Reading an antibody interface on a bacterial histidine phosphatase

The target is a bacterial protein of the histidine phosphatase family, or possibly one domain of it. Its sequence is: MLHRTIALLCTAAAFCAAASGPATLEGAALVKALRQGGYTLYFRHGITDRDQRDRNVVLENCATQRNLKDEGREQSRKTGAAIKTLALPVGEVIASPYCRTRDTAMLIAGRVQLAPAVAGMAGAQAGKLDFTELGKILATPPAAGTLRLVMGHEPSHGFDKAPKLEEGAAMVVEATGADWRVVAHIYPEEWERLAAATAN

The binder is an antibody Fv, numbered sequentially along each chain, and starts as: VH: QVQLVQSGAEVKKPGASVKVSCKASGYNYDSILIHWVRQAPGQGLEWMGETYLGLDIITYNEKFKGKATMTRDTSTSTAYMELSSLRSEDTAVYYCTIKSLFKGGLHYWGQGTLVTVSS VL: DIVMTQTPLSLSVTPGQPASISCRSSQSQGPTGLSYPIEWYLQKPGQSPKLLIYKASNRFSGVPDRFSGSGSGTDFTLKISRVEAEDVGVYYCFQGLQFPYTFGQGTKLEIK

The site combines a helical face (Asp103, Met106, Leu107) with Cys62 and loop residues including Leu59, Glu92, Pro97 and Gly110 to Leu114. All structures and binding outcomes here are computed, not measured. Each design mutates the incumbent, the best so far, and its mutations carry forward only if it takes that place.

Design 1. What follows from heavy-chain Y29F in CDR-H1 with K103R and G104N in CDR-H3? Prediction: affinity decreases. None of the original residues holds the target steadily, and among the replacements only Arg103 even grazes it, at Glu60. The contacts do not explain the decline.

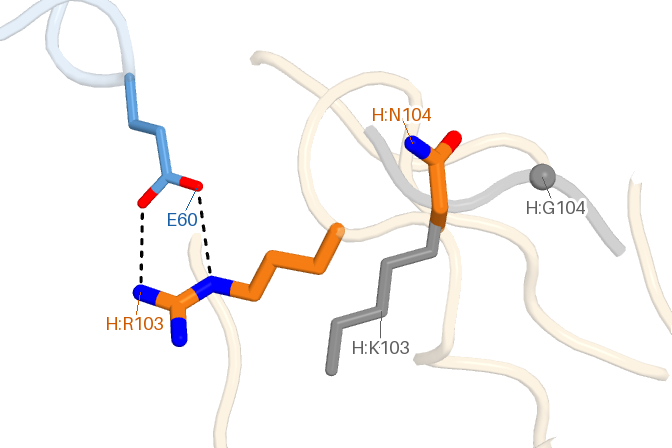
Heavy-chain K103R and G104N near target Glu60, with the old binder overlaid on the new pose, old side chains gray, new ones orange and target residues blue. The close-ups each come from a single predicted structure, whose polar contacts are dashed; the text counts only contacts that most of the models share.

Design 2. How do heavy-chain Y52F and G54Y in CDR-H2 fare with F102Y in CDR-H3? Prediction: they are expected to help, and this becomes the incumbent. Phe52 gives up a hydrogen bond to target Asp103 but stays against Met106. Tyr54 reaches Cys62 and Asp103, where glycine made no steady contact. Tyr102 keeps the ring contacts with Leu59, Pro97 and Leu114, adds Glu60 and Arg102, and hydrogen-bonds to the Leu59 and Pro97 backbones. Heavy-chain Asn28 also gains a bond to the Glu60 backbone. Fuller aromatic packing plausibly contributes, though no mutation is isolated.

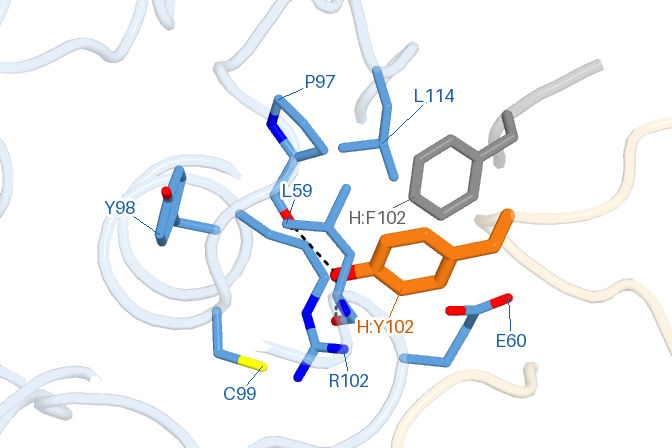
Heavy-chain F102Y with target Leu59, Glu60, Pro97, Arg102 and Leu114.

Design 3. What about heavy-chain D30N in CDR-H1, plus F52I and L55H in CDR-H2? Prediction: affinity decreases sharply. No reliable binding pose emerges. In the incumbent, Asp30 hydrogen-bonds to target Cys62 and Arg102, Phe52 rests on Met106, and Leu55 lies against Asp103 and Leu107. Changing charge and shape at three contacts may be too disruptive.

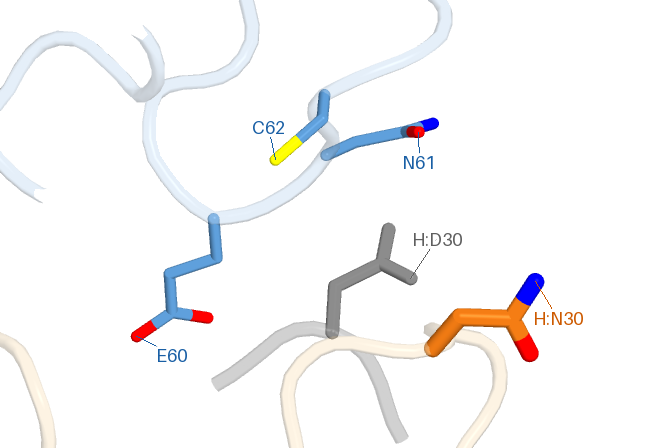
Heavy-chain D30N with target Glu60, Asn61 and Cys62.

Design 4. Does heavy-chain F52Y, with light-chain G30V in CDR-L1 and Q98F in CDR-L3, make a difference? Prediction: affinity is essentially unchanged. Tyr52 hydrogen-bonds to target Arg102 and Asp103, Phe98 packs on Gly91 and Arg111 where glutamine only skimmed them, and Val30 brushes Glu92. Meanwhile heavy-chain Asn28 and Asp30 lose bonds to the target backbone and Tyr54 leaves Cys62, so gains and losses may cancel.

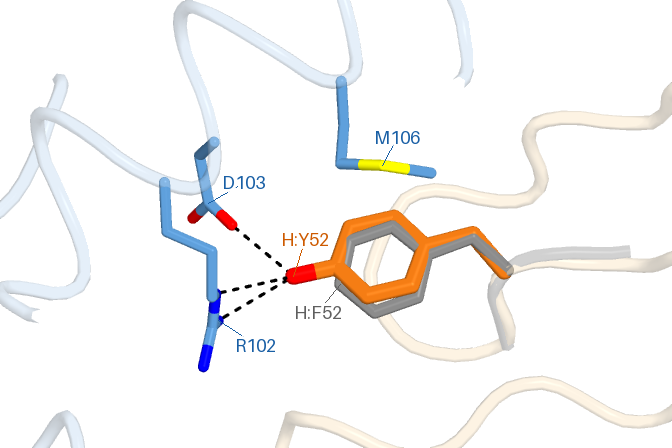
Heavy-chain F52Y with target Arg102, Asp103 and Met106.

Design 5. Where do heavy-chain N28D and L55T lead alongside light-chain P31H in CDR-L1? Prediction: they are expected to hurt badly. Asp28 loses the bond to the target's Glu60 backbone, perhaps because two acids repel. The shorter Thr55 keeps Asp103 but no longer reaches Leu107, and His31 contacts Ala143 where proline met Glu92. Heavy-chain Asp30 also lets go of Cys62.

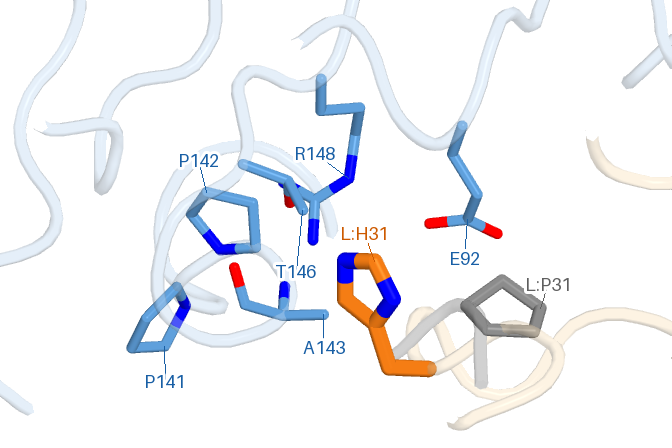
Light-chain P31H with target Glu92, Pro142 and Ala143.

Design 6. What happens with heavy-chain D30G and Y102I, and light-chain P37R in CDR-L1? Prediction: a large decrease in affinity. The complex cannot be placed confidently. Glycine removes the side chain that sat against target Cys62, and isoleucine lacks the ring and hydroxyl that engaged Leu59 and Pro97. These seem likelier causes than losing Pro37, which only skims Gln113, although the incoming arginine could also interfere.

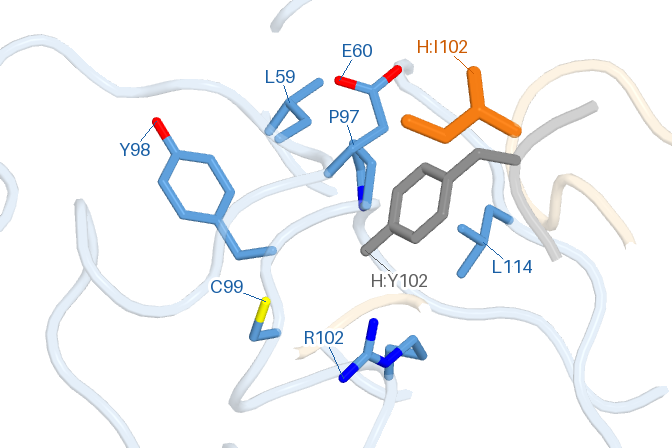
Heavy-chain Y102I with target Leu59, Pro97, Arg102 and Leu114.

Design 7. How does heavy-chain Y54Q combine with light-chain Q98K and F99R in CDR-L3? Prediction: affinity decreases. Gln54 merely brushes target Arg102 and Asp103, in place of tyrosine's packing on Cys62 and Asp103. Arg99 bonds to the Gly110 backbone but surrenders phenylalanine's packing, Lys98 finds no steady partner, and light-chain Leu97 loses its bond to Arg111. Two positive charges probably suit the neighborhood of Arg111 poorly.

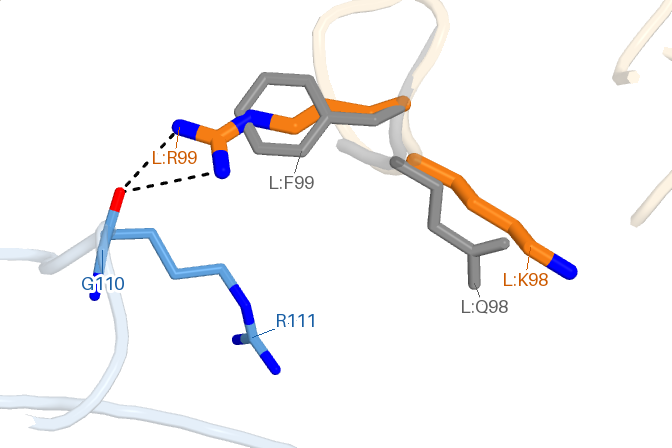
Light-chain F99R and Q98K near target Gly110 and Arg111, with the old binder overlaid on the new pose.

Design 8. What comes of heavy-chain S31K in CDR-H1 with Y102E and K103Q in CDR-H3? Prediction: the set is expected to hurt. Glu102 exchanges all of tyrosine's contacts for one backbone bond to target Gln113, while Lys31 and Gln103 touch only lightly, like their predecessors. Heavy-chain Tyr54 and Leu101 lose packing too. A carboxylate seems a poor substitute for a ring among Leu59, Pro97 and Leu114.

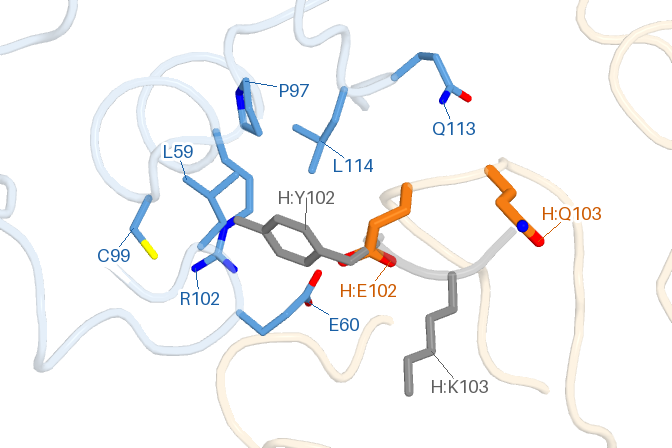
Heavy-chain Y102E and K103Q with target Leu59, Glu60, Pro97, Gln113 and Leu114.

Design 9. What is the effect of heavy-chain N28Q and S31R with light-chain F99Y? Prediction: affinity decreases steeply. Far larger than serine, Arg31 forms a salt bridge with target Asp103 and packs on Cys62, but sits close to the like charge of Arg102. Heavy-chain Asp30 loses its hold on both Cys62 and Arg102, and Gln28 lacks asparagine's bond to Glu60. Tyr99 stays on Arg111 and bonds to Gly110. The new contacts apparently cannot repay the disruption in CDR-H1.

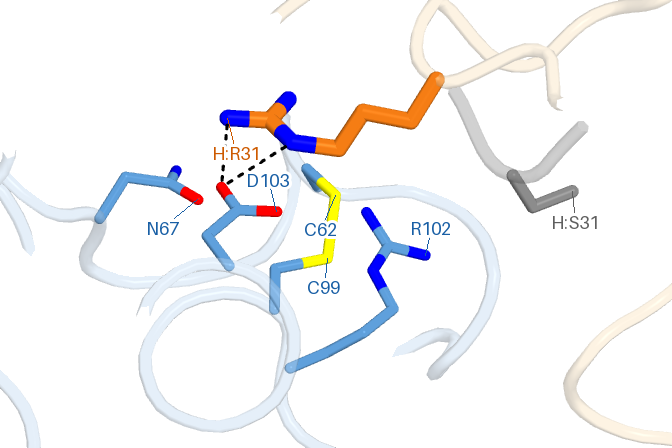
Heavy-chain S31R with target Cys62, Arg102 and Asp103.

Design 10. How about heavy-chain L101I in CDR-H3, with light-chain G30S and L97M? Prediction: affinity holds about level. Ile101 stays on target Arg102 and trades Val112 for Leu114, one hydrophobic neighbor for another. Ser30 adds a hydrogen bond to Glu92, and Met97 packs there while preserving the backbone bond to Arg111. These additions bring no evident net benefit.

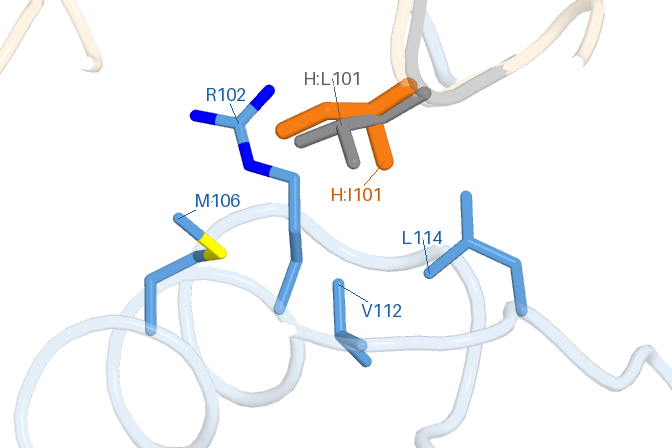
Heavy-chain L101I with target Arg102, Val112 and Leu114.

Design 11. What do heavy-chain Y102F and light-chain P37D and Y101S do together? Prediction: little change in affinity. Phe102 loses both hydrogen bonds and the contact with target Arg102, yet still packs on Leu59, Glu60, Pro97 and Leu114. Ser101 gives up Arg111, Asp37 skims Gln113 as proline did, and light-chain Ser35 gains a bond to Glu92. The ring may matter more than its hydroxyl, though compensation is possible.

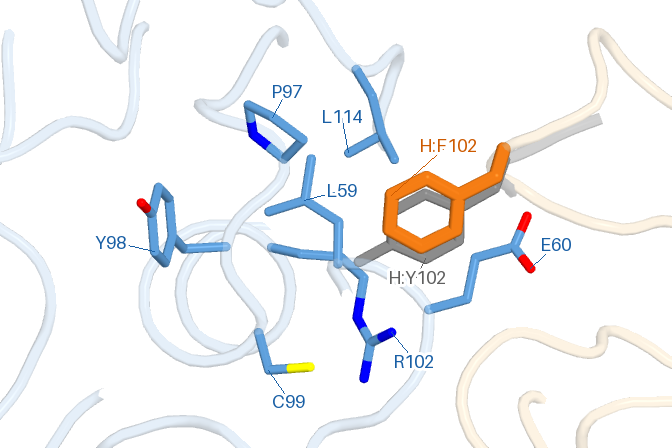
Heavy-chain Y102F with target Leu59, Glu60, Pro97 and Leu114.

Design 12. How does the binder respond to heavy-chain I57R in CDR-H2 and L101R, with light-chain P37N? Prediction: this is expected to hurt greatly. The model settles on no dependable arrangement. In the incumbent, Ile57 covers target Met106 and Leu107, and Leu101 lies against Arg102 and Val112. Arginines probably fit poorly on these largely hydrophobic patches, especially beside another arginine.

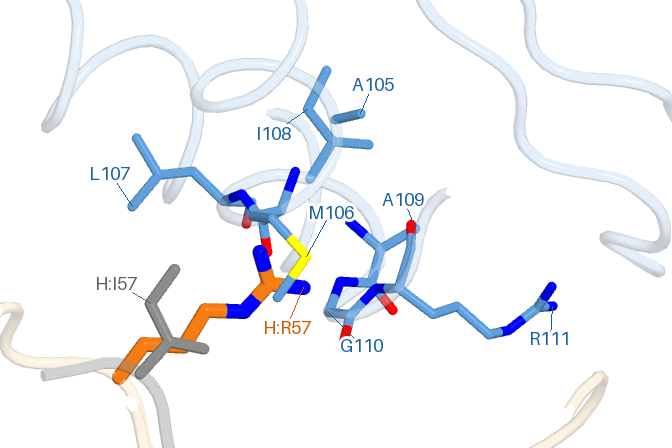
Heavy-chain I57R near target Met106 and Leu107, with the variant overlaid on the earlier design's pose.

Design 13. What results from heavy-chain L101K and Y102N with light-chain Y101D in CDR-L3? Prediction: affinity decreases drastically. The pose is too uncertain to show new contacts. The original residues pack against target Val112, the Leu59 and Pro97 region, and Arg111, respectively. Polar replacements presumably strip away much of that packing, and Lys101 would bring a positive charge toward Arg102.

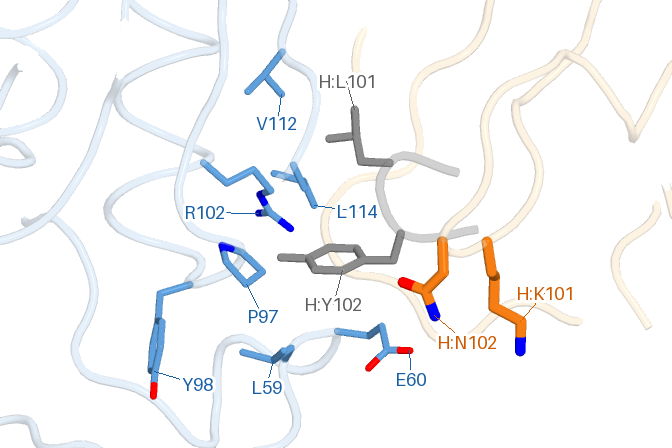
Heavy-chain Y102N and L101K near target Leu59, Pro97, Arg102 and Val112, with the variant overlaid on the earlier design's pose.

Design 14. How do heavy-chain S100N and H107R in CDR-H3 fare with light-chain Q98L? Prediction: affinity increases, making this the incumbent. Asn100 hydrogen-bonds to target Glu60, where serine had no steady partner, and heavy-chain Ser31 gains a bond to that residue's backbone. Leu98 settles against Gly91, which glutamine only grazed. Neither histidine nor arginine at heavy-chain 107 makes steady contact. The firmer hold on Glu60 and added packing are plausible causes, but their shares are unknown.

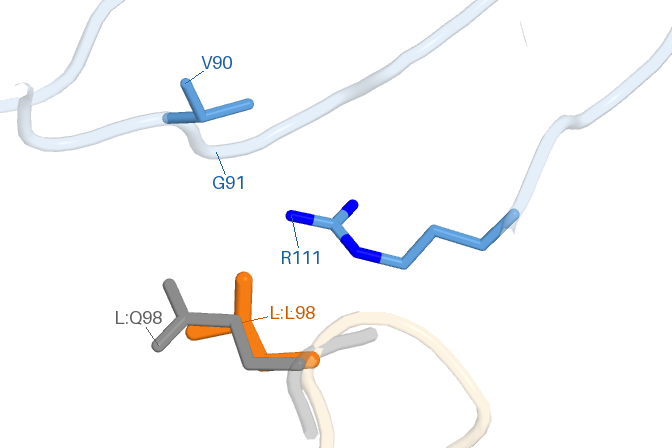
Light-chain Q98L with target Val90, Gly91 and Arg111.

Design 15. What follows from heavy-chain L33E in CDR-H1 and L101F, with light-chain L97F? Prediction: the combination is expected to hurt. Phe101 adds target Met106 to leucine's contacts, but heavy-chain Tyr54 leaves Asp103, Tyr102 leaves Arg102 and Ser31 loses Glu60. Phe97 keeps Glu92 without the backbone bond to Arg111, and Glu33, like leucine, only brushes Met106. The bulkier rings may displace their neighbors.

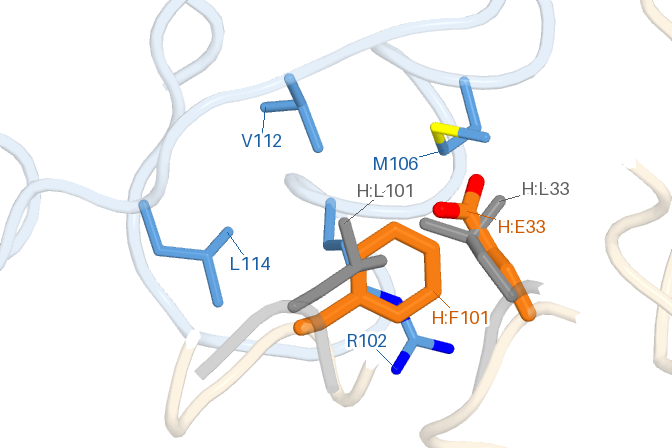
Heavy-chain L101F and L33E with target Arg102, Met106, Val112 and Leu114.

Design 16. What about heavy-chain N28S with light-chain L34W and P37S in CDR-L1? Prediction: affinity stays much the same. Ser28 loses the bond to target Glu60, Trp34 loses leucine's contact with Ile137, and Ser37 only grazes Gln113, where proline packed. Light-chain Pro31 gains Thr140 and Thr32 bonds to Glu92, possibly offsetting these losses.

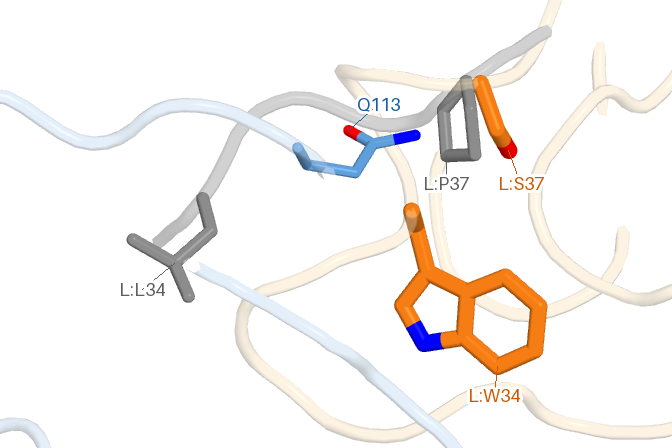
Light-chain L34W and P37S near target Gln113, with the old binder overlaid on the new pose.

Design 14 is the best overall, with a confidently modelled interface and higher predicted affinity than the start. It carries heavy-chain Y52F, G54Y, S100N, F102Y and H107R, and light-chain Q98L: VH: QVQLVQSGAEVKKPGASVKVSCKASGYNYDSILIHWVRQAPGQGLEWMGETFLYLDIITYNEKFKGKATMTRDTSTSTAYMELSSLRSEDTAVYYCTIKNLYKGGLRYWGQGTLVTVSS VL: DIVMTQTPLSLSVTPGQPASISCRSSQSQGPTGLSYPIEWYLQKPGQSPKLLIYKASNRFSGVPDRFSGSGSGTDFTLKISRVEAEDVGVYYCFQGLLFPYTFGQGTKLEIK

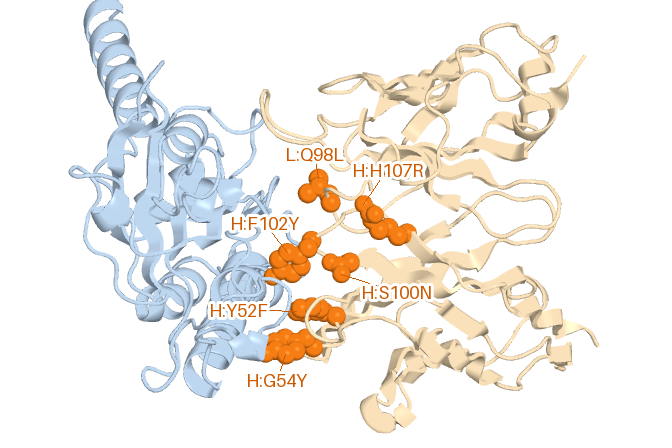
The final complex, with the target pale blue, the binder pale orange and side chains that differ from the start as orange spheres.

What does this target want? The predictions favor a heavy chain with an aromatic ring at 102 against target Leu59, Pro97 and Leu114, and leucine or isoleucine at 101. Along the helical face, they favor heavy-chain phenylalanine or tyrosine at 52, Tyr54, and hydrophobic Leu55 and Ile57. Heavy-chain Asp30 holds target Cys62, while Asn28, Ser31 and Asn100 hydrogen-bond to Glu60 and Lys103 forms a salt bridge with it. In the light chain, they favor Leu98 and Phe99 against target Gly91, Gly110 and Arg111, with Leu97 keeping its backbone bond.

The changes to avoid appear to be charges on the hydrophobic patches, positive side chains near target Arg102 or Arg111, and bulk that unseats heavy-chain Asp30. Because mutations always come in groups, each of these preferences remains an inference.